User: The target is the bacterial cell division protein ZapB: MGFKDLVARLDDVLREHDKGKSLKRKELKRLQQELEKKQAKYRDQLKSGSSRETPAQTEVRLRVVEAQLAKLRDLMEEASL

The starting minibinder is: MREEVREFLEALRRVARSISRSGDRTERLDGVRKLGEFIEELLENFPGGLTEEELRALAREVDEILEMLS

A model of the two together, with the target as the first chain:
Amino acid sequence: MGFKDLVARLDDVLREHDKGKSLKRKELKRLQQELEKKQAKYRDQLKSGSSRETPAQTEVRLRVVEAQLAKLRDLMEEASL
Amino acid sequence: MREEVREFLEALRRVARSISRSGDRTERLDGVRKLGEFIEELLENFPGGLTEEELRALAREVDEILEMLS
């Protein structure tokens, strides 16, 4: 497996997004719970240093989760209006 | 940094830019979710991994993607 395969998989992500799928309300709450669980996990891994990954890898995972949570929070705030 | 990684980061930015153009916030969130799942799978399953420099470049790209999609 190489980076060309990864680029092709990114094109698959784009193709799935272009189909226009929207998340339903119940899926938003499930996603929030999953993301909060991952956030806590990655934070613990950075604090303890007991991960098979380097701290830099865990930091990237945490940044992705935090970005997803921030966007989800904004969406849920909008929906309450 | 390897040119293959640079090309991958450019592709990542291209996908993020397309997601940012969605007209519906729930569609944009779904795109961000799928992109995040891909990045997690990359880190989990890519043997040999990325160097420290390449991981920092990915982290910066994620920060820029967050700004783009905010």
């Amino acid at each position: 497996m190489g980076f060309k395969d990864l680029v092709a998989r990114l094109d698959d992500v784009l193709r799935e997004h272009d189909k226009g799928k929207s998340l339903k309300r119940k899926e938003l709450k499930r996603l929030q719970q999953e993301l909060e669980k991952k956030q806590a996990k990655y934070r613990d891994q950075l604090k303890s240093g007991s991960s098979r990954e380097t701290p830099a890898q865990t930091e990237v995972r945490l940044r992705v989760v935090e970005a997803q949570l921030a966007k989800l929070r904004d969406l849920m705030e909008e929906a309450s209006l | 940094m390897r040119e293959e990684v640079r090309e991958f980061l450019e592709a990542l930015r291209r996908v993020a830019r397309s997601i940012s153009r969605s007209g519906d916030r729930t569609e944009r969130l779904d795109g961000v979710r799928k992109l995040g799942e891909f990045i997690e799978e990359l880190l989990e399953n890519f043997p040999g991994g990325l160097t420290e420099e390449e991981l920092r470049a990915l982290a910066r790209e994620v920060d820029e993607i967050l700004e783009m999609l905010s």

Advisor: Every structure and effect here comes from a computed prediction of the interface, with nothing measured in a lab.

User: The first round pairs Ala11Ser with Glu52Arg. What happens?

Advisor: Binder Ala11 rests against target Val7, and binder Glu52 grazes target Ala56. The pair is predicted to impair binding and is dropped. No reliable pose emerges, so the cause is unclear.

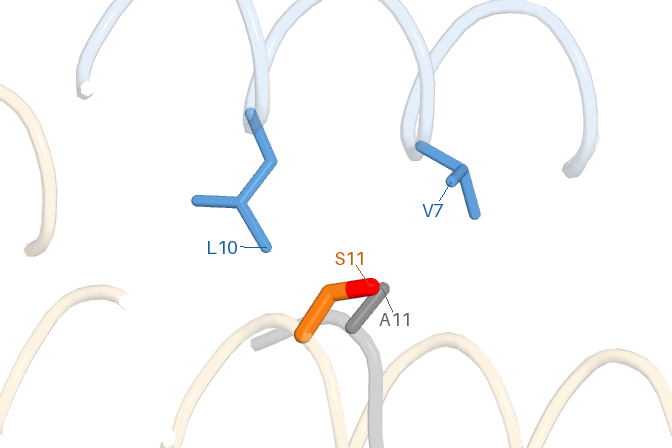
Ala11Ser beside target Val7 and Leu10, with the old side chain gray, the new one orange and target residues blue. Each close-up shows one of several predicted models, with close polar atoms joined by dashes; some don't hold up in repeat predictions, and the text doesn't count them.

User: What about Phe38Met in helix 2?

Advisor: The phenylalanine lies against target Leu6, Arg9 and Leu10. The mutation is predicted to be neutral, so the baseline stays. Methionine reaches the same residues, suggesting that either large hydrophobic side chain suits this patch.

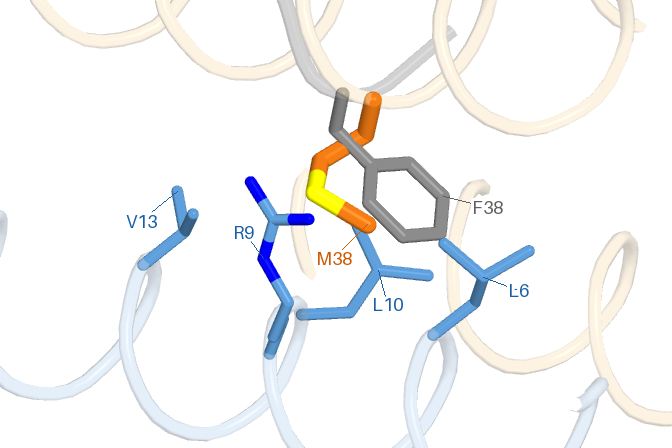
Phe38Met with target Leu6, Arg9, Leu10 and Val13.

User: And Gly31His?

Advisor: This helix 2 glycine just brushes target His17. The modelled interface holds steady, and glycine stays. Histidine only skims target Val13, Leu14, Glu16 and His17, probably burying little surface.

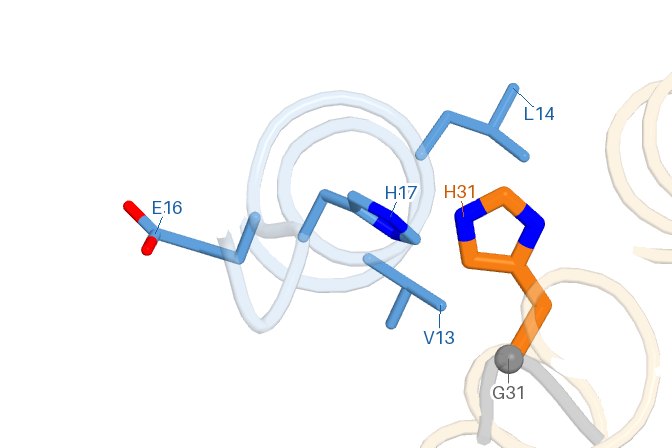
Gly31His with target Val13, Leu14, Glu16 and His17.

User: How do Leu29Val and Ile39Arg fare?

Advisor: In binder helix 2, Leu29 nestles among target Leu23, Lys71, Leu72 and Leu75, while Ile39 meets target Val64. The pair is predicted to be strongly deleterious and is discarded. The pose is uncertain, but lost packing or a charge facing valine could be responsible.

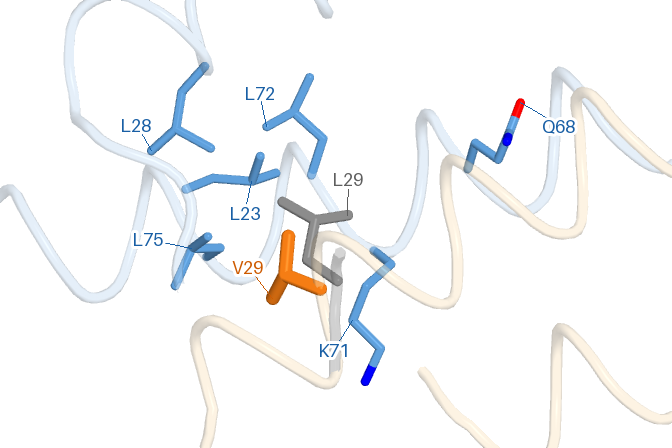
Leu29Val, overlaid on the baseline pose, near target Leu23, Lys71, Leu72 and Leu75.

User: What does Leu42Phe do?

Advisor: This helix 2 leucine contacts target Leu6. Predicted binding is about the same, leaving the baseline in place. The ring also reaches target Phe3, but helix 1 loses some packing, which may cancel the gain.

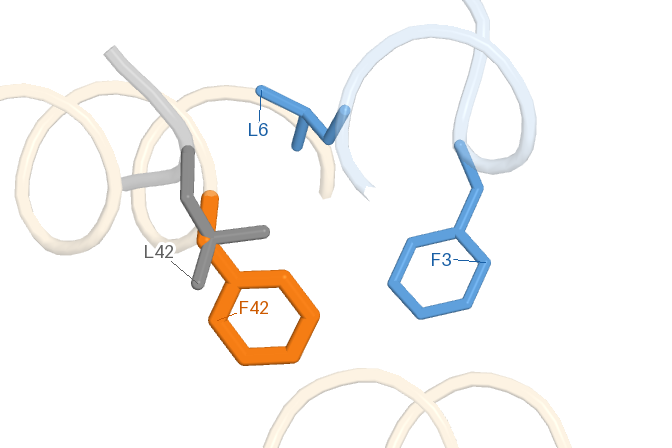
Leu42Phe with target Phe3 and Leu6.

User: And Arg2Phe with Glu4Asp?

Advisor: Near the binder's N-terminus, Glu4 leans on target Phe3, which Arg2 hardly reaches. The pair is expected to neither help nor hurt and is not kept. Aspartate preserves the contact, while the new phenylalanine finds no stable partner.

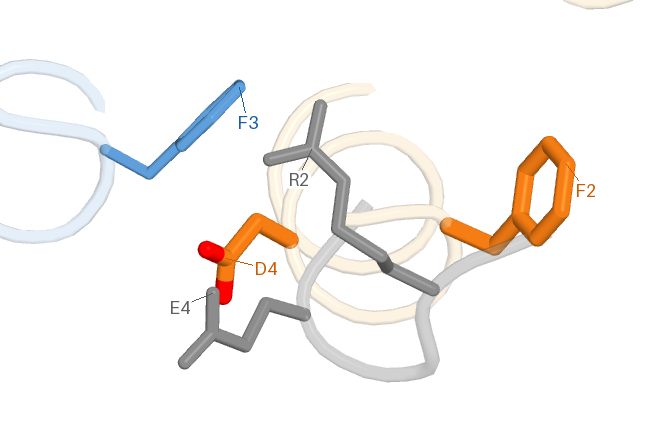
Glu4Asp and Arg2Phe with target Phe3.

User: What about Ser18Ala with Glu44Asp?

Advisor: Binder Ser18 touches target Leu14. Binder Glu44 forms a salt bridge with target Arg61 but lies near the like-charged target Glu53. This variant is predicted to bind more tightly and becomes the baseline. The leucine contact and salt bridge both persist. Alanine may suit helix 1 and its nonpolar neighbor, or the shorter aspartate may ease repulsion, but neither mutation is isolated.

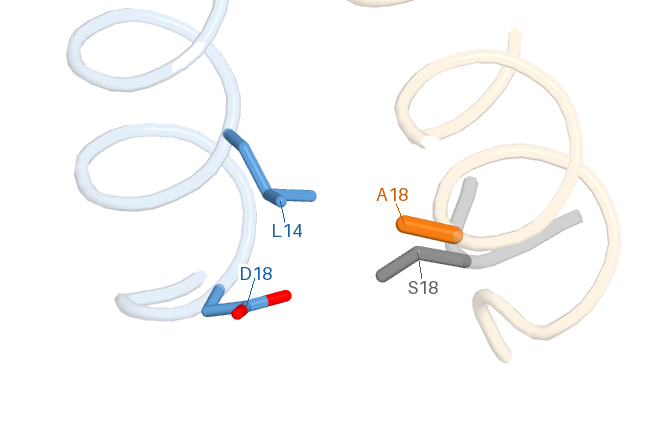
Ser18Ala with target Leu14 and Asp18.

User: How about Lys34Phe with Ser70Tyr?

Advisor: Binder Lys34 rests on target Val13, and the binder's terminal Ser70 grazes target Lys71. The modelled interface deteriorates, so both are dropped. Phenylalanine keeps the valine contact and tyrosine lies against target Lys71 and Asp74, so the contacts do not explain the loss.

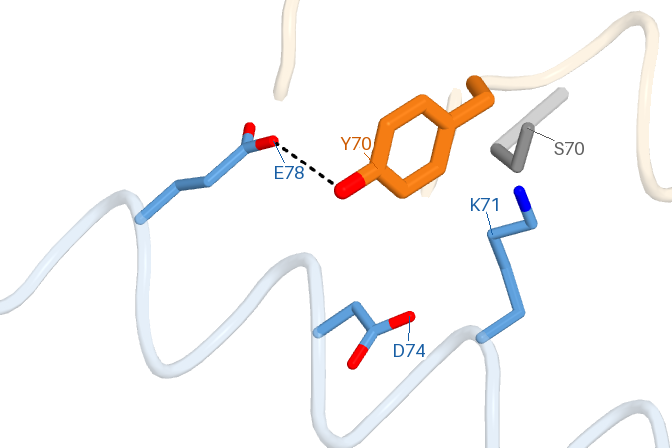
Ser70Tyr, with the old binder overlaid on the new pose, near target Lys71, Asp74 and Glu78.

User: And Val5Ile with Glu27Gln?

Advisor: Binder Val5 touches target Phe3, and binder Glu27 touches target Gly20. The predicted effect is neutral, and the baseline stands. Both contacts survive, and glutamine adds target His17 and a hydrogen bond to the Gly20 backbone. That bond may merely replace one to water.

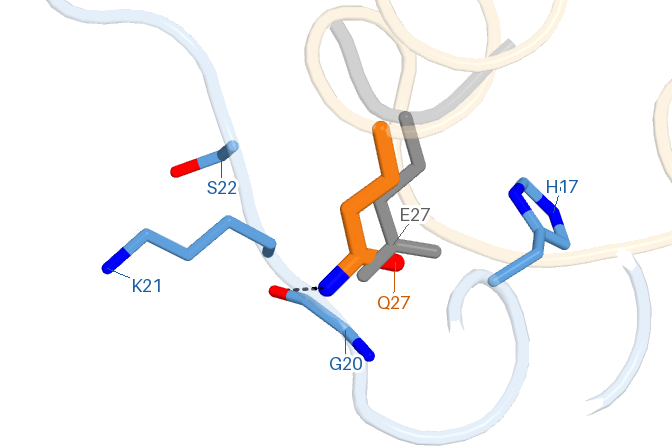
Glu27Gln with target His17, Gly20, Lys21 and Ser22.

User: What do Gly23Pro and Glu27Ile do?

Advisor: Gly23, in a binder loop, has no lasting target contact, while Glu27 meets target Gly20. Binding is expected to stay level, so neither is kept. Proline remains unengaged and isoleucine keeps the contact, suggesting that position 27 tolerates varied chemistry.

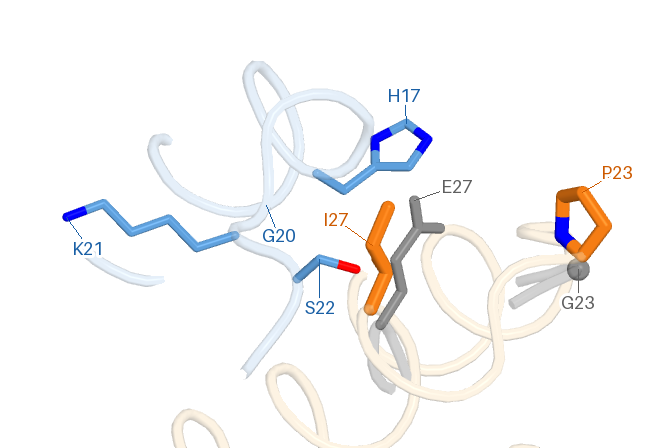
Glu27Ile and Gly23Pro with target His17, Gly20, Lys21 and Ser22.

User: What about Asp24Tyr with Ile39Glu?

Advisor: The binder's loop residue Asp24 has no steady partner in this baseline, and its Ile39 covers target Val64. The variant is predicted to bind far more weakly and is discarded, with no dependable pose. Both charged replacements at 39 accompany large losses, hinting that valine needs a nonpolar partner, though each comes with another mutation.

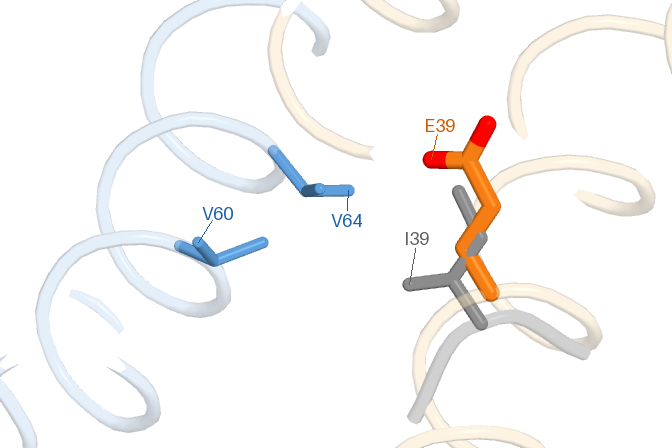
Ile39Glu with target Val60 and Val64.

User: And Leu66Lys in helix 3?

Advisor: The leucine sits against target Arg63 and Ala67. The mutation is predicted to be beneficial and joins the baseline. Lysine keeps only the alanine contact, while binder Ala59 picks up target Arg63 and helix 1 sheds some contacts. Lysine may suit a partly exposed edge, packing with its stem while its charge stays in water, but the contacts offer no clear cause.

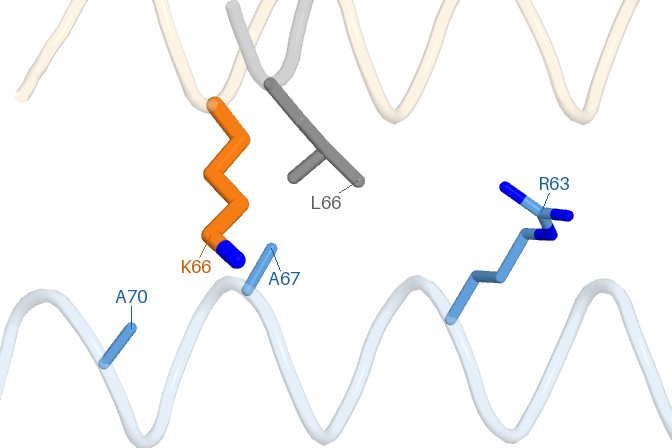
Leu66Lys with target Arg63, Ala67 and Ala70.

User: How do Glu7Ala and Thr26Ser fare?

Advisor: Binder Glu7 skims target Val7, and binder Thr26 touches target Gly20. The modelled interface is no better or worse, so the baseline holds. Alanine stays marginal, and serine exchanges the packing for a hydrogen bond to target Ser22, perhaps an even trade.

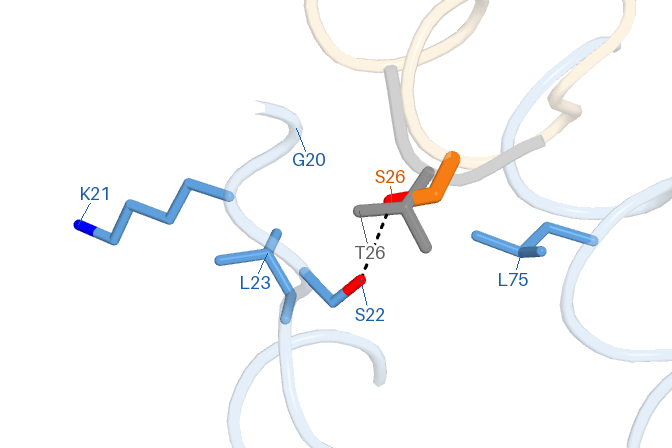
Thr26Ser with target Gly20, Lys21, Ser22 and Leu23.

User: What about Ile39Tyr with Leu42Ile?

Advisor: Binder Ile39 contacts target Val64, and binder Leu42 spans target Phe3 and Leu6. The pair is expected to hurt and is dropped. Tyrosine still meets the valine, but isoleucine scarcely reaches target Leu6, and binder Arg14 loses its salt bridge to target Asp11. Extra bulk at 39 or altered branching at 42 may spoil the fit.

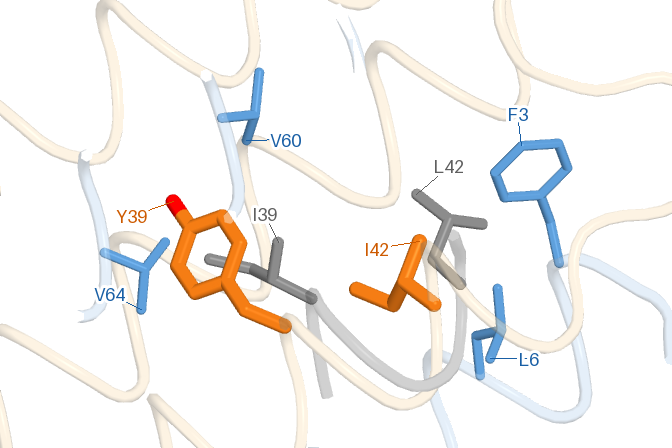
Ile39Tyr and Leu42Ile with target Phe3, Leu6, Val60 and Val64.

User: And Arg25Ile with Gly49Glu?

Advisor: Arg25, opening binder helix 2, forms a salt bridge with target Glu78, while the binder's loop residue Gly49 has no steady partner. The pair is predicted to improve binding and is carried forward. Isoleucine lies across target Asp74, Leu75 and Glu78, the new glutamate stays free, and binder Glu40 gains a salt bridge to target Lys38. Broader packing may contribute, but the two effects cannot be separated.

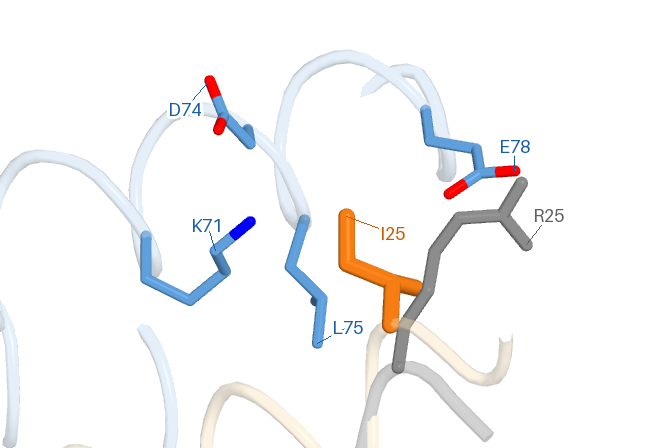
Arg25Ile with target Lys71, Asp74, Leu75 and Glu78.

User: What does Glu40Trp do?

Advisor: This helix 2 glutamate forms salt bridges with target Lys38 and Arg61 and a hydrogen bond with target Tyr42. The mutation is predicted to be deleterious, so glutamate stays. Tryptophan presses against target Lys38, Arg61, Val64 and Val65, but that packing apparently cannot replace the charge pairing.

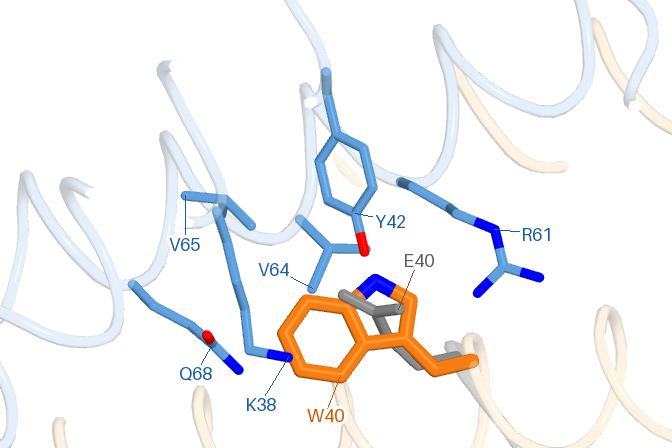
Glu40Trp with target Lys38, Tyr42, Arg61, Val64 and Val65.

User: How about Ile19Phe with Ile25Arg?

Advisor: Binder Ile19 now lacks a stable contact, and binder Ile25 covers target Asp74, Leu75 and Glu78. The pair is predicted to be neutral and is not adopted. Phenylalanine reaches target Val13 and Lys19, while arginine regains its salt bridge but sits near the positive target Lys71. The mutations may offset each other, or isoleucine at 25 may matter little.

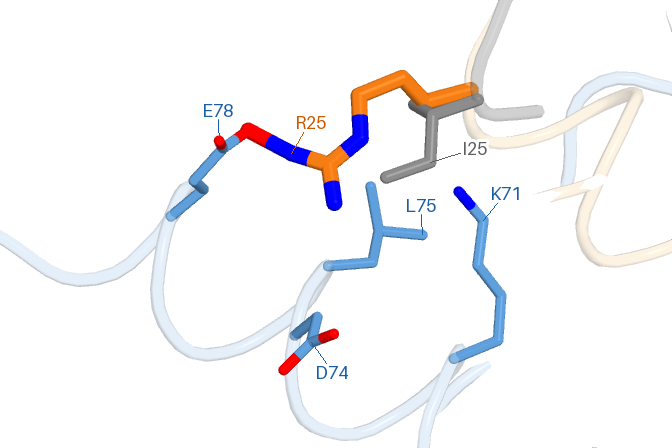
Ile25Arg with target Lys71, Asp74, Leu75 and Glu78.

User: And Leu12Pro with Lys66Ala?

Advisor: Binder Leu12 rests on target Leu10, and binder Lys66 on target Ala67. The modelled interface deteriorates sharply, so the baseline stays. Both new residues hardly reach those partners, and binder Phe8 loses target Leu10. Proline probably distorts helix 1, though alanine's short reach may also contribute.

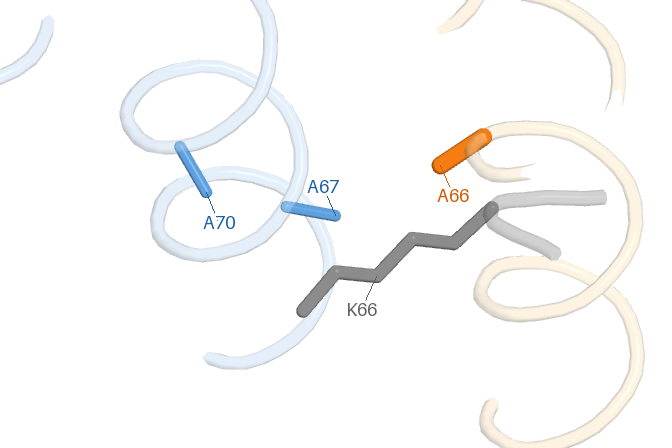
Lys66Ala with target Ala67 and Ala70.

User: Which design is best overall?

Advisor: The one carrying Ser18Ala, Arg25Ile, Glu44Asp, Gly49Glu and Leu66Lys, which is predicted to bind far more tightly than the start, in a confidently modelled pose: MREEVREFLEALRRVARAISRSGDITERLDGVRKLGEFIEELLDNFPGELTEEELRALAREVDEIKEMLS

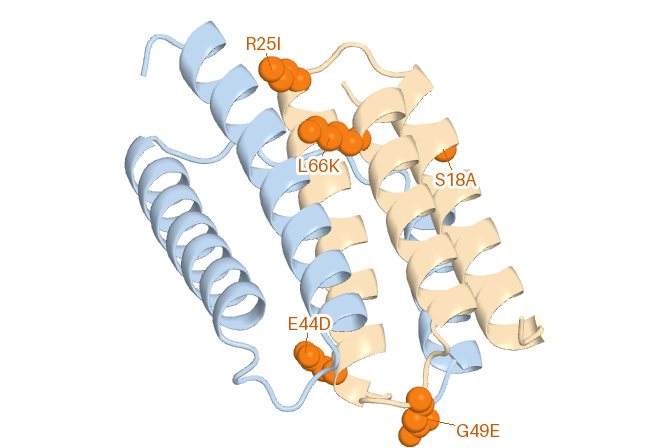
The final complex, with the target pale blue, the binder pale orange and side chains that differ from the start as orange spheres.

User: What does this target want from a binder?

Advisor: The predictions favor hydrophobic cover on three patches. Binder Phe8, Leu12, Val15, Phe38 and Leu42 cover the stretch around target Phe3, Leu6 and Leu10, with methionine tolerated at 38 and phenylalanine at 42. Binder Ile39, Leu43, Leu58 and Val62 cover target Val60 and Val64, while binder Ile25 and Leu29 meet target Leu75.

They also favor complementary charges around those patches: binder Glu40 with target Lys38 and Arg61, binder Asp44 with that same arginine (although target Glu53 is again close by), and binder Arg14, Glu41 and Asp63 with target Asp11, Arg9 and Arg63, respectively. At binder position 66, lysine is preferred to leucine.

The predictions argue against trading the binder's acid at 40 for a bulky aromatic. With less certainty, because the mutations come in pairs, they also disfavor charge or extra bulk at 39, a shorter side chain at 29 and proline within helix 1.